How does a small protein hold on to a surface that is greasy in some places and charged in others? The site we are looking at mixes methionine, phenylalanine and proline with acidic and polar side chains, spread over helices, strands and loops. A binder has to cover nonpolar surface without stranding polar groups that would be happier in water, and it has to keep its own fold while doing so.

Our target is a Suppressor of fused-like domain-containing protein from Pseudomonadota, and we may be seeing just one domain of it. Every structure and outcome here is predicted by computation, and none is measured in an experiment.

Here is the target sequence: MFQATYEARDAFYKTLGDVDSDVIAPLINPAFMGGPSWPNLRQAWKVIRRPESIIIVSDGLCDPFEDEKIPLGFRVEVCAEMVGTIENISGSWLFDLVHQVSQNVAYHGGFDQLIERYETVSTILPIPEAPSLFRNEQDEVGLVIGFPAKTIPKGFDTPFGFVKLLVVTLLHPKELAFIESGEEMEILRNQLVEKLQKTKTAHLCVTDRVSVIE

And here is the starting design, a helical minibinder of 73 residues: MSEELRRILENLREIYERFKDRMTEEQREEFEELYEELEEFAEEAGEGFKDDRRFKRIMAKFFALLRKVEGNQ

The two are predicted to dock like this:
Amino acid sequence: MFQATYEARDAFYKTLGDVDSDVIAPLINPAFMGGPSWPNLRQAWKVIRRPESIIIVSDGLCDPFEDEKIPLGFRVEVCAEMVGTIENISGSWLFDLVHQVSQNVAYHGGFDQLIERYETVSTILPIPEAPSLFRNEQDEVGLVIGFPAKTIPKGFDTPFGFVKLLVVTLLHPKELAFIESGEEMEILRNQLVEKLQKTKTAHLCVTDRVSVIE
Amino acid sequence: MSEELRRILENLREIYERFKDRMTEEQREEFEELYEELEEFAEEAGEGFKDDRRFKRIMAKFFALLRKVEGNQ
């Protein structure tokens, strides 16, 4: 079941662009620093290159649990896409973003169900090297998980079921504050996502994007 | 101080000893500053330390630093 999951995931990633032959894996197991375990106890990410952009994507959140006894893992993988190129991928803020979202998926365990219910999720994460326009005074950024990207399918089939690919994008402080401005955060988030989808960049993480909220 | 926080601090010292020769002088200084900040946090912390905003910020900086050290080939 691990091999069949790997083959289905790899085939899907190859449809998104040119997949680098090397995976990114941590030299230091995050569990030593209180981090969560993934289904396969190994954590990995892949780089997918497009003509004008780069995608960083998790490569193991949907692996089988318990030595191939429980399929689909967390039933998701997560990614983010940025315009341009990155010289040092593993040291980049884009990798830090995808890495931390991956750890949040593993720590909480229920993102598949949250996305099924709400379509998107928003949160705050400490990303100390994120673009300054997106950071607060504590080096935190707001973000949306599960953003409906036009050029990235919502997931892929395996022999054991469907796996969601959750696209992550950054929010300006004003955009996060808009979502948090009322009791109906799901509705406000959906309104924000619709506005973002009308922009030139849509899901793309760009350093100079202006807020869609005044 | 919780036993898990003690173990994290011990593991970070082992990581420093393993990787210090791959660090620049600035990276060693940053590691030491973060370690002292984590020690100070640990003296005040309770059992819910993983949800604490200060802890999350300190650890995010450690992870970012160590990823850069990995790239110092």

Each mutant is made from the best design so far and compared with it. The mutations are always in the binder.

We begin with F63L, in the binder's third helix. We cannot say what Phe63 touches, because the starting design has no reliable placement on the target. The mutant is a better predicted binder, and we carry it forward. Leu63 rests against the target's Met33. Leucine keeps the nonpolar character but gives up the broad, rigid ring, so perhaps it fits more easily beside the methionine. With no starting pose to compare, that remains a guess.

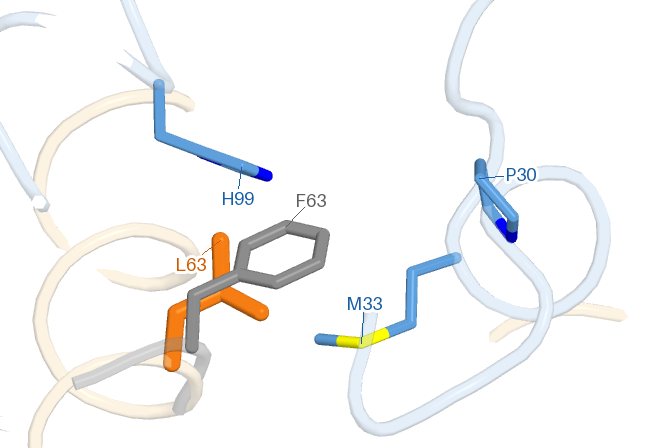
F63L near the target's Pro30, Met33 and His99, with the old side chain in gray, the new one in orange and target residues in blue. Only one of the repeated predictions is pictured each time, with dashes for its possible hydrogen bonds; some don't hold up in repeat predictions, and the text doesn't count them.

F55Y adds a hydroxyl to another ring in the third helix, where Phe55 makes no consistent contact with the target. This mutation is predicted to stabilize the complex, so it stays. Tyr55 only grazes the target's Met33, which hardly explains the gain. The hydroxyl may suit a partly exposed position, or it may help the binder's own structure.

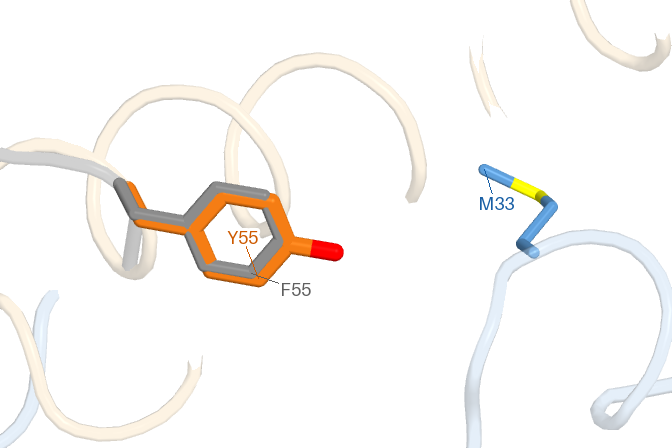
F55Y, shown with the target's Met33.

Now take R53A. Arg53, also in the third helix, forms a salt bridge with the target's Glu140. The alanine mutant is a far poorer predicted binder, and the model can no longer place it with confidence. A methyl group has neither the charge nor the reach to pair with that glutamate, which suggests that the salt bridge helps fix the binder's position. We keep the arginine.

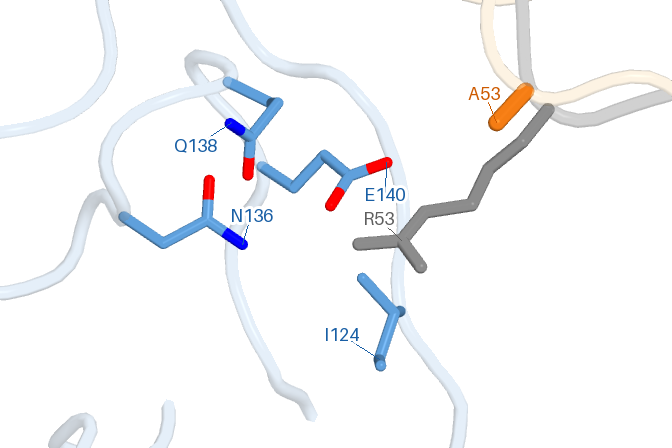
R53A, with the target's Ile124, Asn136, Gln138 and Glu140.

Over in the first helix, I8F replaces an isoleucine that lies against the target's Met33 and Gly34. The change is predicted to destabilize the complex severely, leaving no dependable pose. Both side chains are hydrophobic, so shape is the likely issue. Glycine lets a neighbor come right up to the target's backbone, and a phenyl ring may be too large for such a close fit.

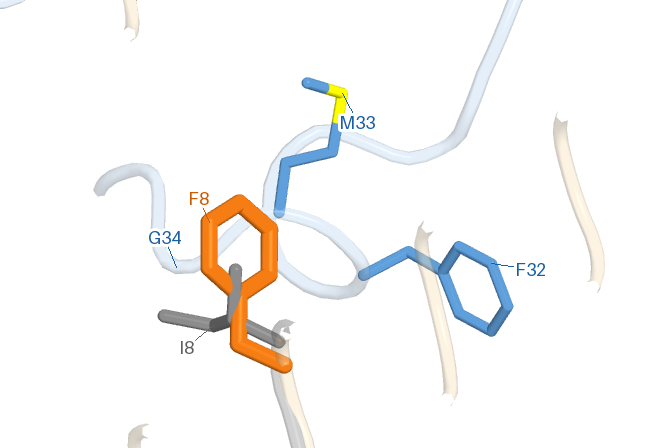
I8F, overlaid on the earlier design's pose, beside the target's Phe32, Met33 and Gly34.

One turn along that helix we have N11V. Asn11 leans on the target's Phe32 and also hydrogen bonds to its backbone. With valine, we get a much poorer predicted binder that has no well-defined position on the target. Valine could offer nonpolar contact, but its side chain cannot form a hydrogen bond, and it is less comfortable in a helix than most nonpolar residues. The lost bond is the most direct explanation, and Asn11 remains.

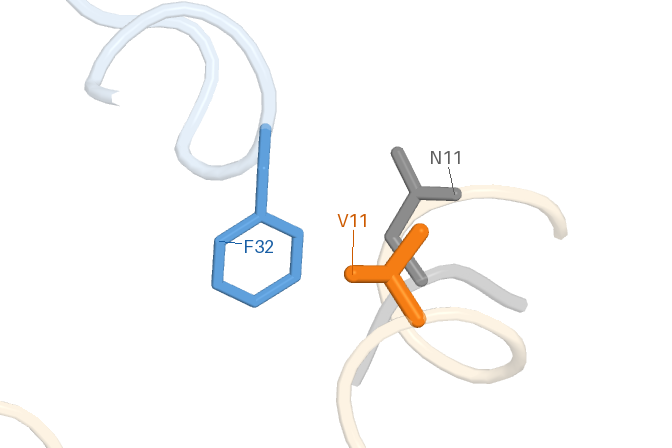
N11V next to the target's Phe32.

A60G removes a single methyl group from the third helix, one that sits against the target's Pro126. The mutation is predicted to destabilize the complex greatly, and no trustworthy pose emerges. Glycine probably costs us twice here: it leaves nothing to meet the proline ring, and it makes the helix more flexible. This mutant cannot separate the two effects.

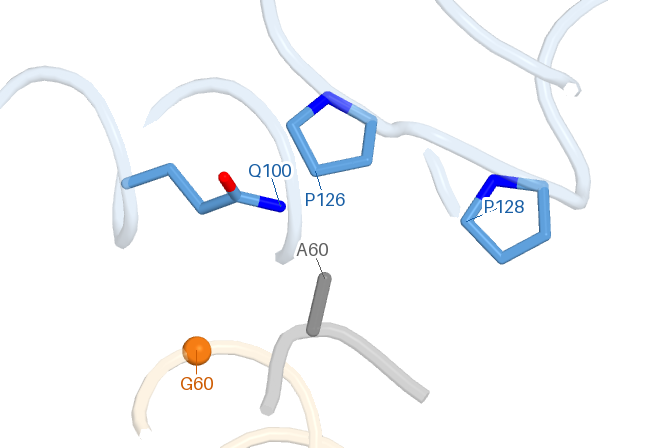
A60G, with the target's Gln100, Pro126 and Pro128.

A64P changes the alanine a turn further on, which only brushes the target's Asp96 and Pro128. This one is a poorer predicted binder, and we set it aside. Pro64 keeps just a faint contact with Asp96. Elsewhere, the binder's Arg67 gains a hydrogen bond to the backbone of the target's Ser90, while its Glu14 leaves Phe32 and its Arg57 leaves Pro126. Proline lacks the backbone NH that a helix needs, so a local distortion may be shifting the whole binder.

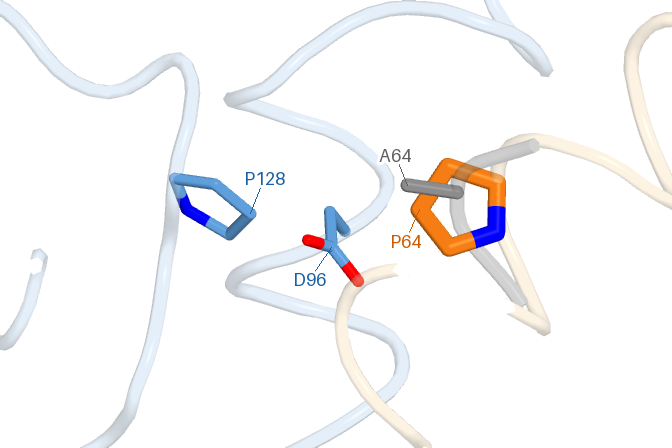
A64P alongside the target's Asp96 and Pro128.

With R67Y we come to a busy residue in the same helix. Arg67 lies against the target's Ser90, Phe95 and Asp96, forms a salt bridge with Asp96 and hydrogen bonds to His99. Tyrosine makes this a far poorer predicted binder, with no credible placement. Arginine combines a flexible hydrocarbon stem with a charged tip. A stiff, neutral ring cannot supply the salt bridge and probably cannot follow the same path, so Arg67 stays.

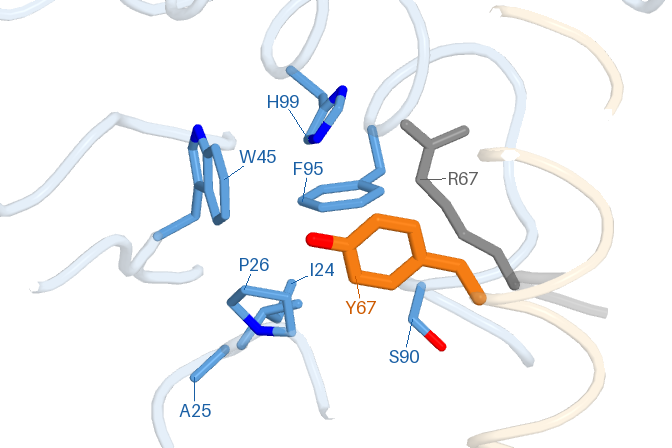
R67Y among target residues including Trp45, Ser90, Phe95 and His99.

I8T returns us to the isoleucine that covers the target's Met33 and Gly34. Threonine is predicted to destabilize the complex sharply, and the pose again becomes uncertain. It branches as isoleucine does, but it is shorter and brings a hydroxyl to a nonpolar contact. Taken together with the phenylalanine mutant, this suggests that position 8 needs both the right size and a hydrophobic surface.

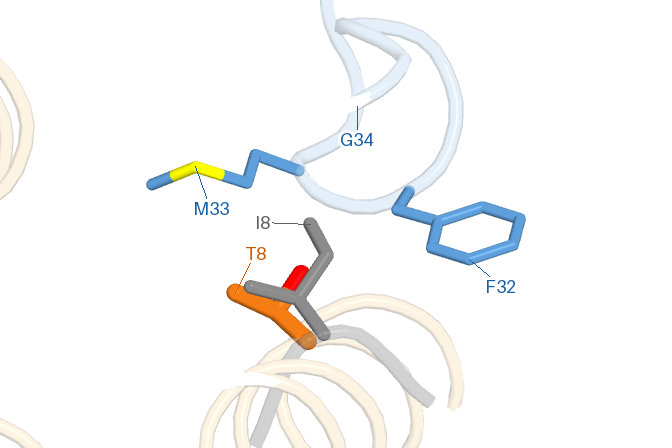
I8T, with the target's Phe32, Met33 and Gly34.

A64L revisits Ala64 and its glancing contacts with the target's Asp96 and Pro128. The mutant is a better predicted binder and becomes the best design so far. Leu64 settles against the target's Pro128 and Glu129. It seems to fill space that alanine left open, covering the proline ring and perhaps the nonpolar stem of the glutamate. Unlike proline, leucine is also well suited to a helix.

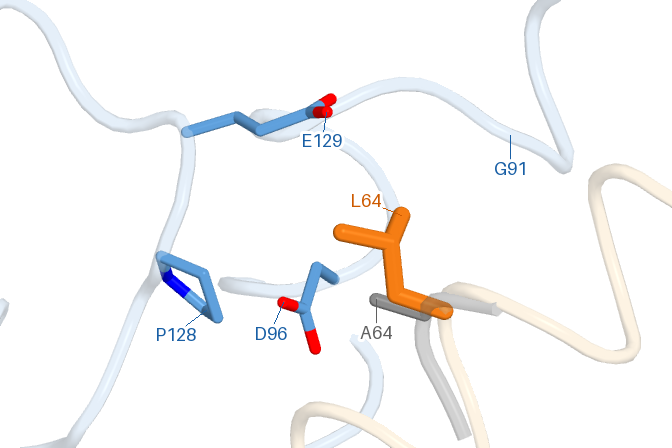
A64L, shown with the target's Gly91, Asp96, Pro128 and Glu129.

K50L takes us into the loop before the third helix. Lys50 runs along the target's Gly34 and Tyr107 and hydrogen bonds to the backbone of Gly34. The substitution is predicted to destabilize the complex substantially, so we retain the lysine. Leu50 scarcely reaches Gly34, and both the hydrogen bond and the Tyr107 contact are gone. The binder's Leu66 picks up the target's Ile28, and its Glu70 hydrogen bonds to the backbone of Leu27, but its Ile15 loses Met33. Lysine's length and amino tip probably anchor this loop in a way that leucine cannot.

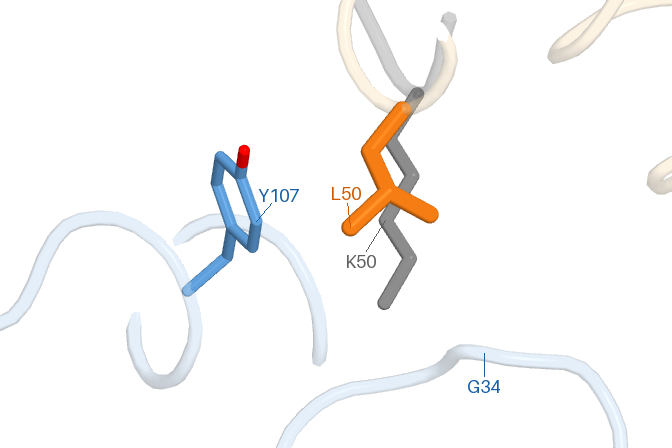
K50L beside the target's Gly34 and Tyr107.

Next door, D51E lengthens an aspartate that just skims the target's Tyr107 and His108. Predicted binding is essentially unchanged, and the best design so far keeps its aspartate. Glu51 skims the same residues. The charge is conserved and the position is peripheral, so the extra methylene apparently has little to do.

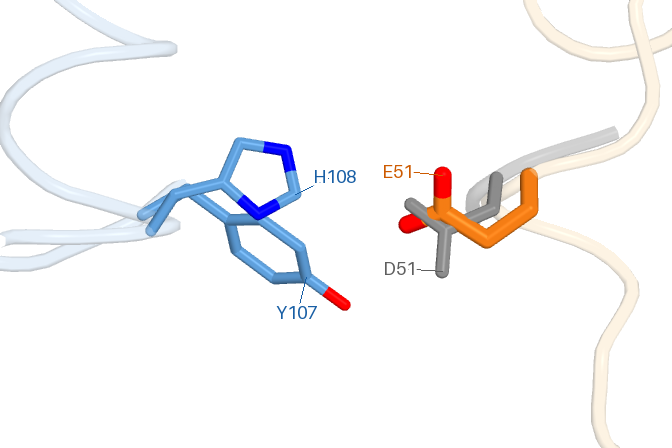
D51E, with the target's Tyr107 and His108.

D51E+K61R+L63Q makes three changes at once. Going in, Asp51 is at the fringe of the target's Tyr107 and His108, Lys61 lightly touches Pro128, and Leu63 rests on Met33. The combination is predicted to stabilize the complex, and all three mutations go forward. Glu51 remains marginal, Arg61 now lies properly against Pro128, and Gln63 keeps the contact with Met33. In addition, the binder's Arg57 meets the target's Glu140 in a salt bridge, and its Leu66 reaches Ile28.

Arginine's broad, flat tip may cover a proline better than lysine does. Glutamine shows that position 63 can accept a polar group, and like leucine it is slimmer than the original phenylalanine. Still, we cannot credit any single mutation. D51E made little difference alone, and the other two are not tested separately.

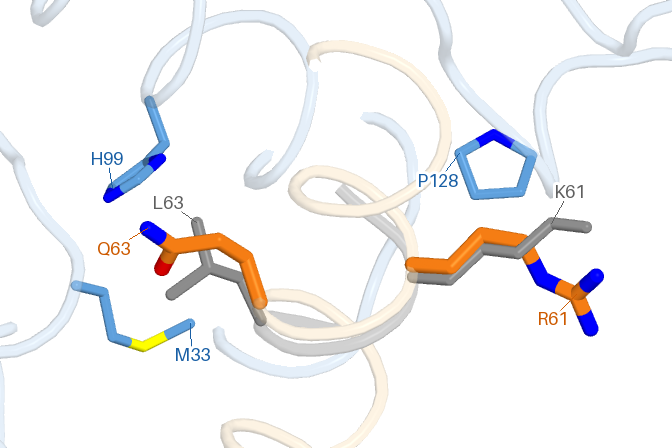
L63Q and K61R, with the target's Met33, His99 and Pro128.

L64E swaps the leucine lying against the target's Pro128 and Glu129 for a glutamate. The result is a much poorer predicted binder, and Leu64 stays. Glu64 holds no stable contact with the target. The first helix suffers too, as Leu12 loses the target's Met33, and Ile15 and Phe19 lose Ile28. We have probably traded useful nonpolar packing for repulsion, since the target's Asp96 and Glu129 are both nearby.

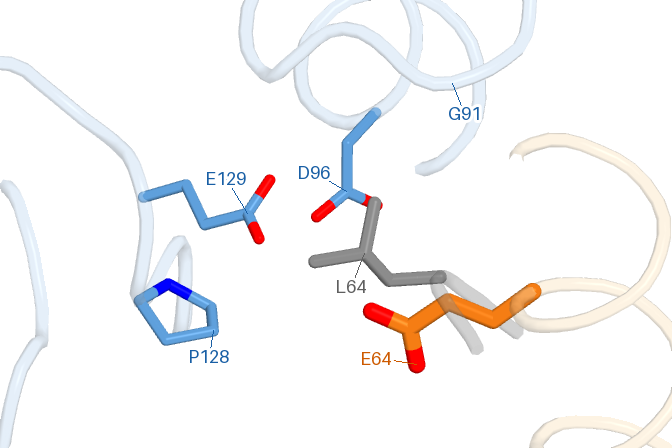
L64E near the target's Gly91, Asp96, Pro128 and Glu129.

Now consider R67H. In the current design, Arg67 still contacts the target's Ser90, Phe95 and Asp96, with a salt bridge to Asp96 and a hydrogen bond to the Ser90 backbone. Histidine is predicted to destabilize the complex drastically, with no convincing pose remaining. It is shorter than arginine and mostly uncharged at neutral pH. As with tyrosine, a ring capable of hydrogen bonding seems a poor substitute for a long, positive side chain.

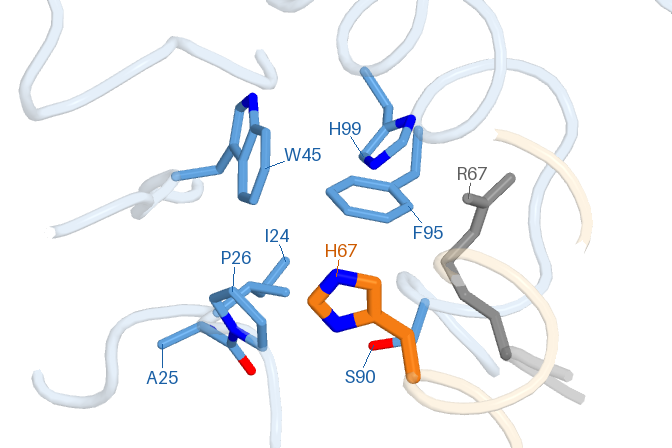
R67H among target residues including Trp45, Ser90, Phe95 and His99.

E37D shortens a glutamate in the second helix that has no persistent contact with the target. The mutant is neither a better nor a poorer predicted binder to any clear degree, and we do not adopt it. Asp37 also stays clear of the target, as we might expect when one acid replaces another away from the interface. The binder's Arg61 gains a salt bridge with the target's Asp139, but no overall benefit follows.

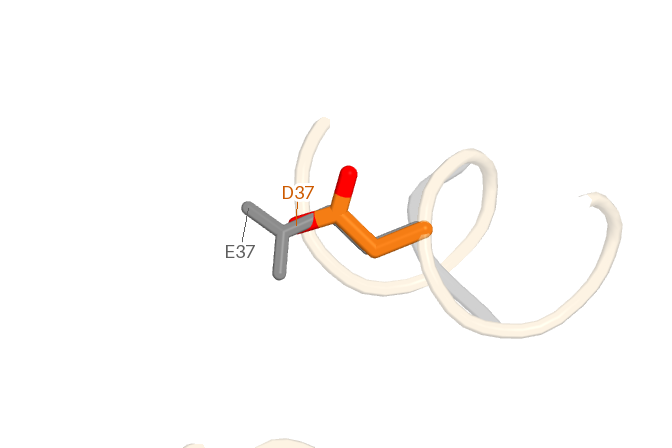
E37D, with no target residue close enough to be drawn.

That leaves the triple mutant as the best design overall. Relative to the start, it carries D51E+F55Y+K61R+F63Q+A64L. It is a far better predicted binder, and its interface is modelled with confidence.

Here is its sequence: MSEELRRILENLREIYERFKDRMTEEQREEFEELYEELEEFAEEAGEGFKEDRRYKRIMARFQLLLRKVEGNQ

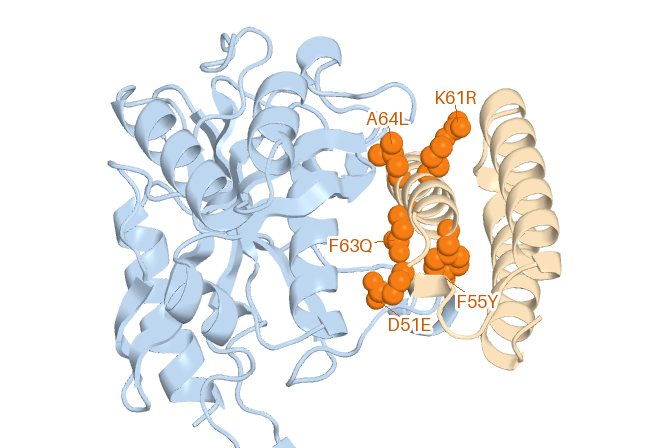
The whole final complex, with the target in pale blue, the binder in pale orange and the side chains that differ from the start as orange spheres.

So what does this target want? The predictions favor a binder whose first and third helices close around the target's Met33, using Ile8, Leu12, Ile15, Met59, Phe62, Gln63 and Leu66. The binder's Ile15, Phe19 and Leu66 extend that largely nonpolar patch over Ile28, although most of these positions are untested by mutation. Position 8 favors isoleucine over a larger ring or a smaller polar group, and position 63 accepts leucine or glutamine. Along the target's Pro126 and Pro128, the predictions favor alanine at 60 and leucine at 64, with Arg61 alongside. Tyrosine is preferred to phenylalanine at 55, for reasons the contacts leave unclear.

Around that packing, the predictions favor well-placed polar groups. The binder's Asn11 and Lys50 hydrogen bond to the target's backbone at Phe32 and Gly34. Long, positive side chains meet the target's acids: Arg53 and Arg57 at Glu140, Arg67 at Asp96, and Lys68 at Glu129. The changes to avoid, as modelled, are nonpolar replacements at 11, 50 and 53, rings in place of Arg67, glycine at 60, and proline or a negative charge at 64.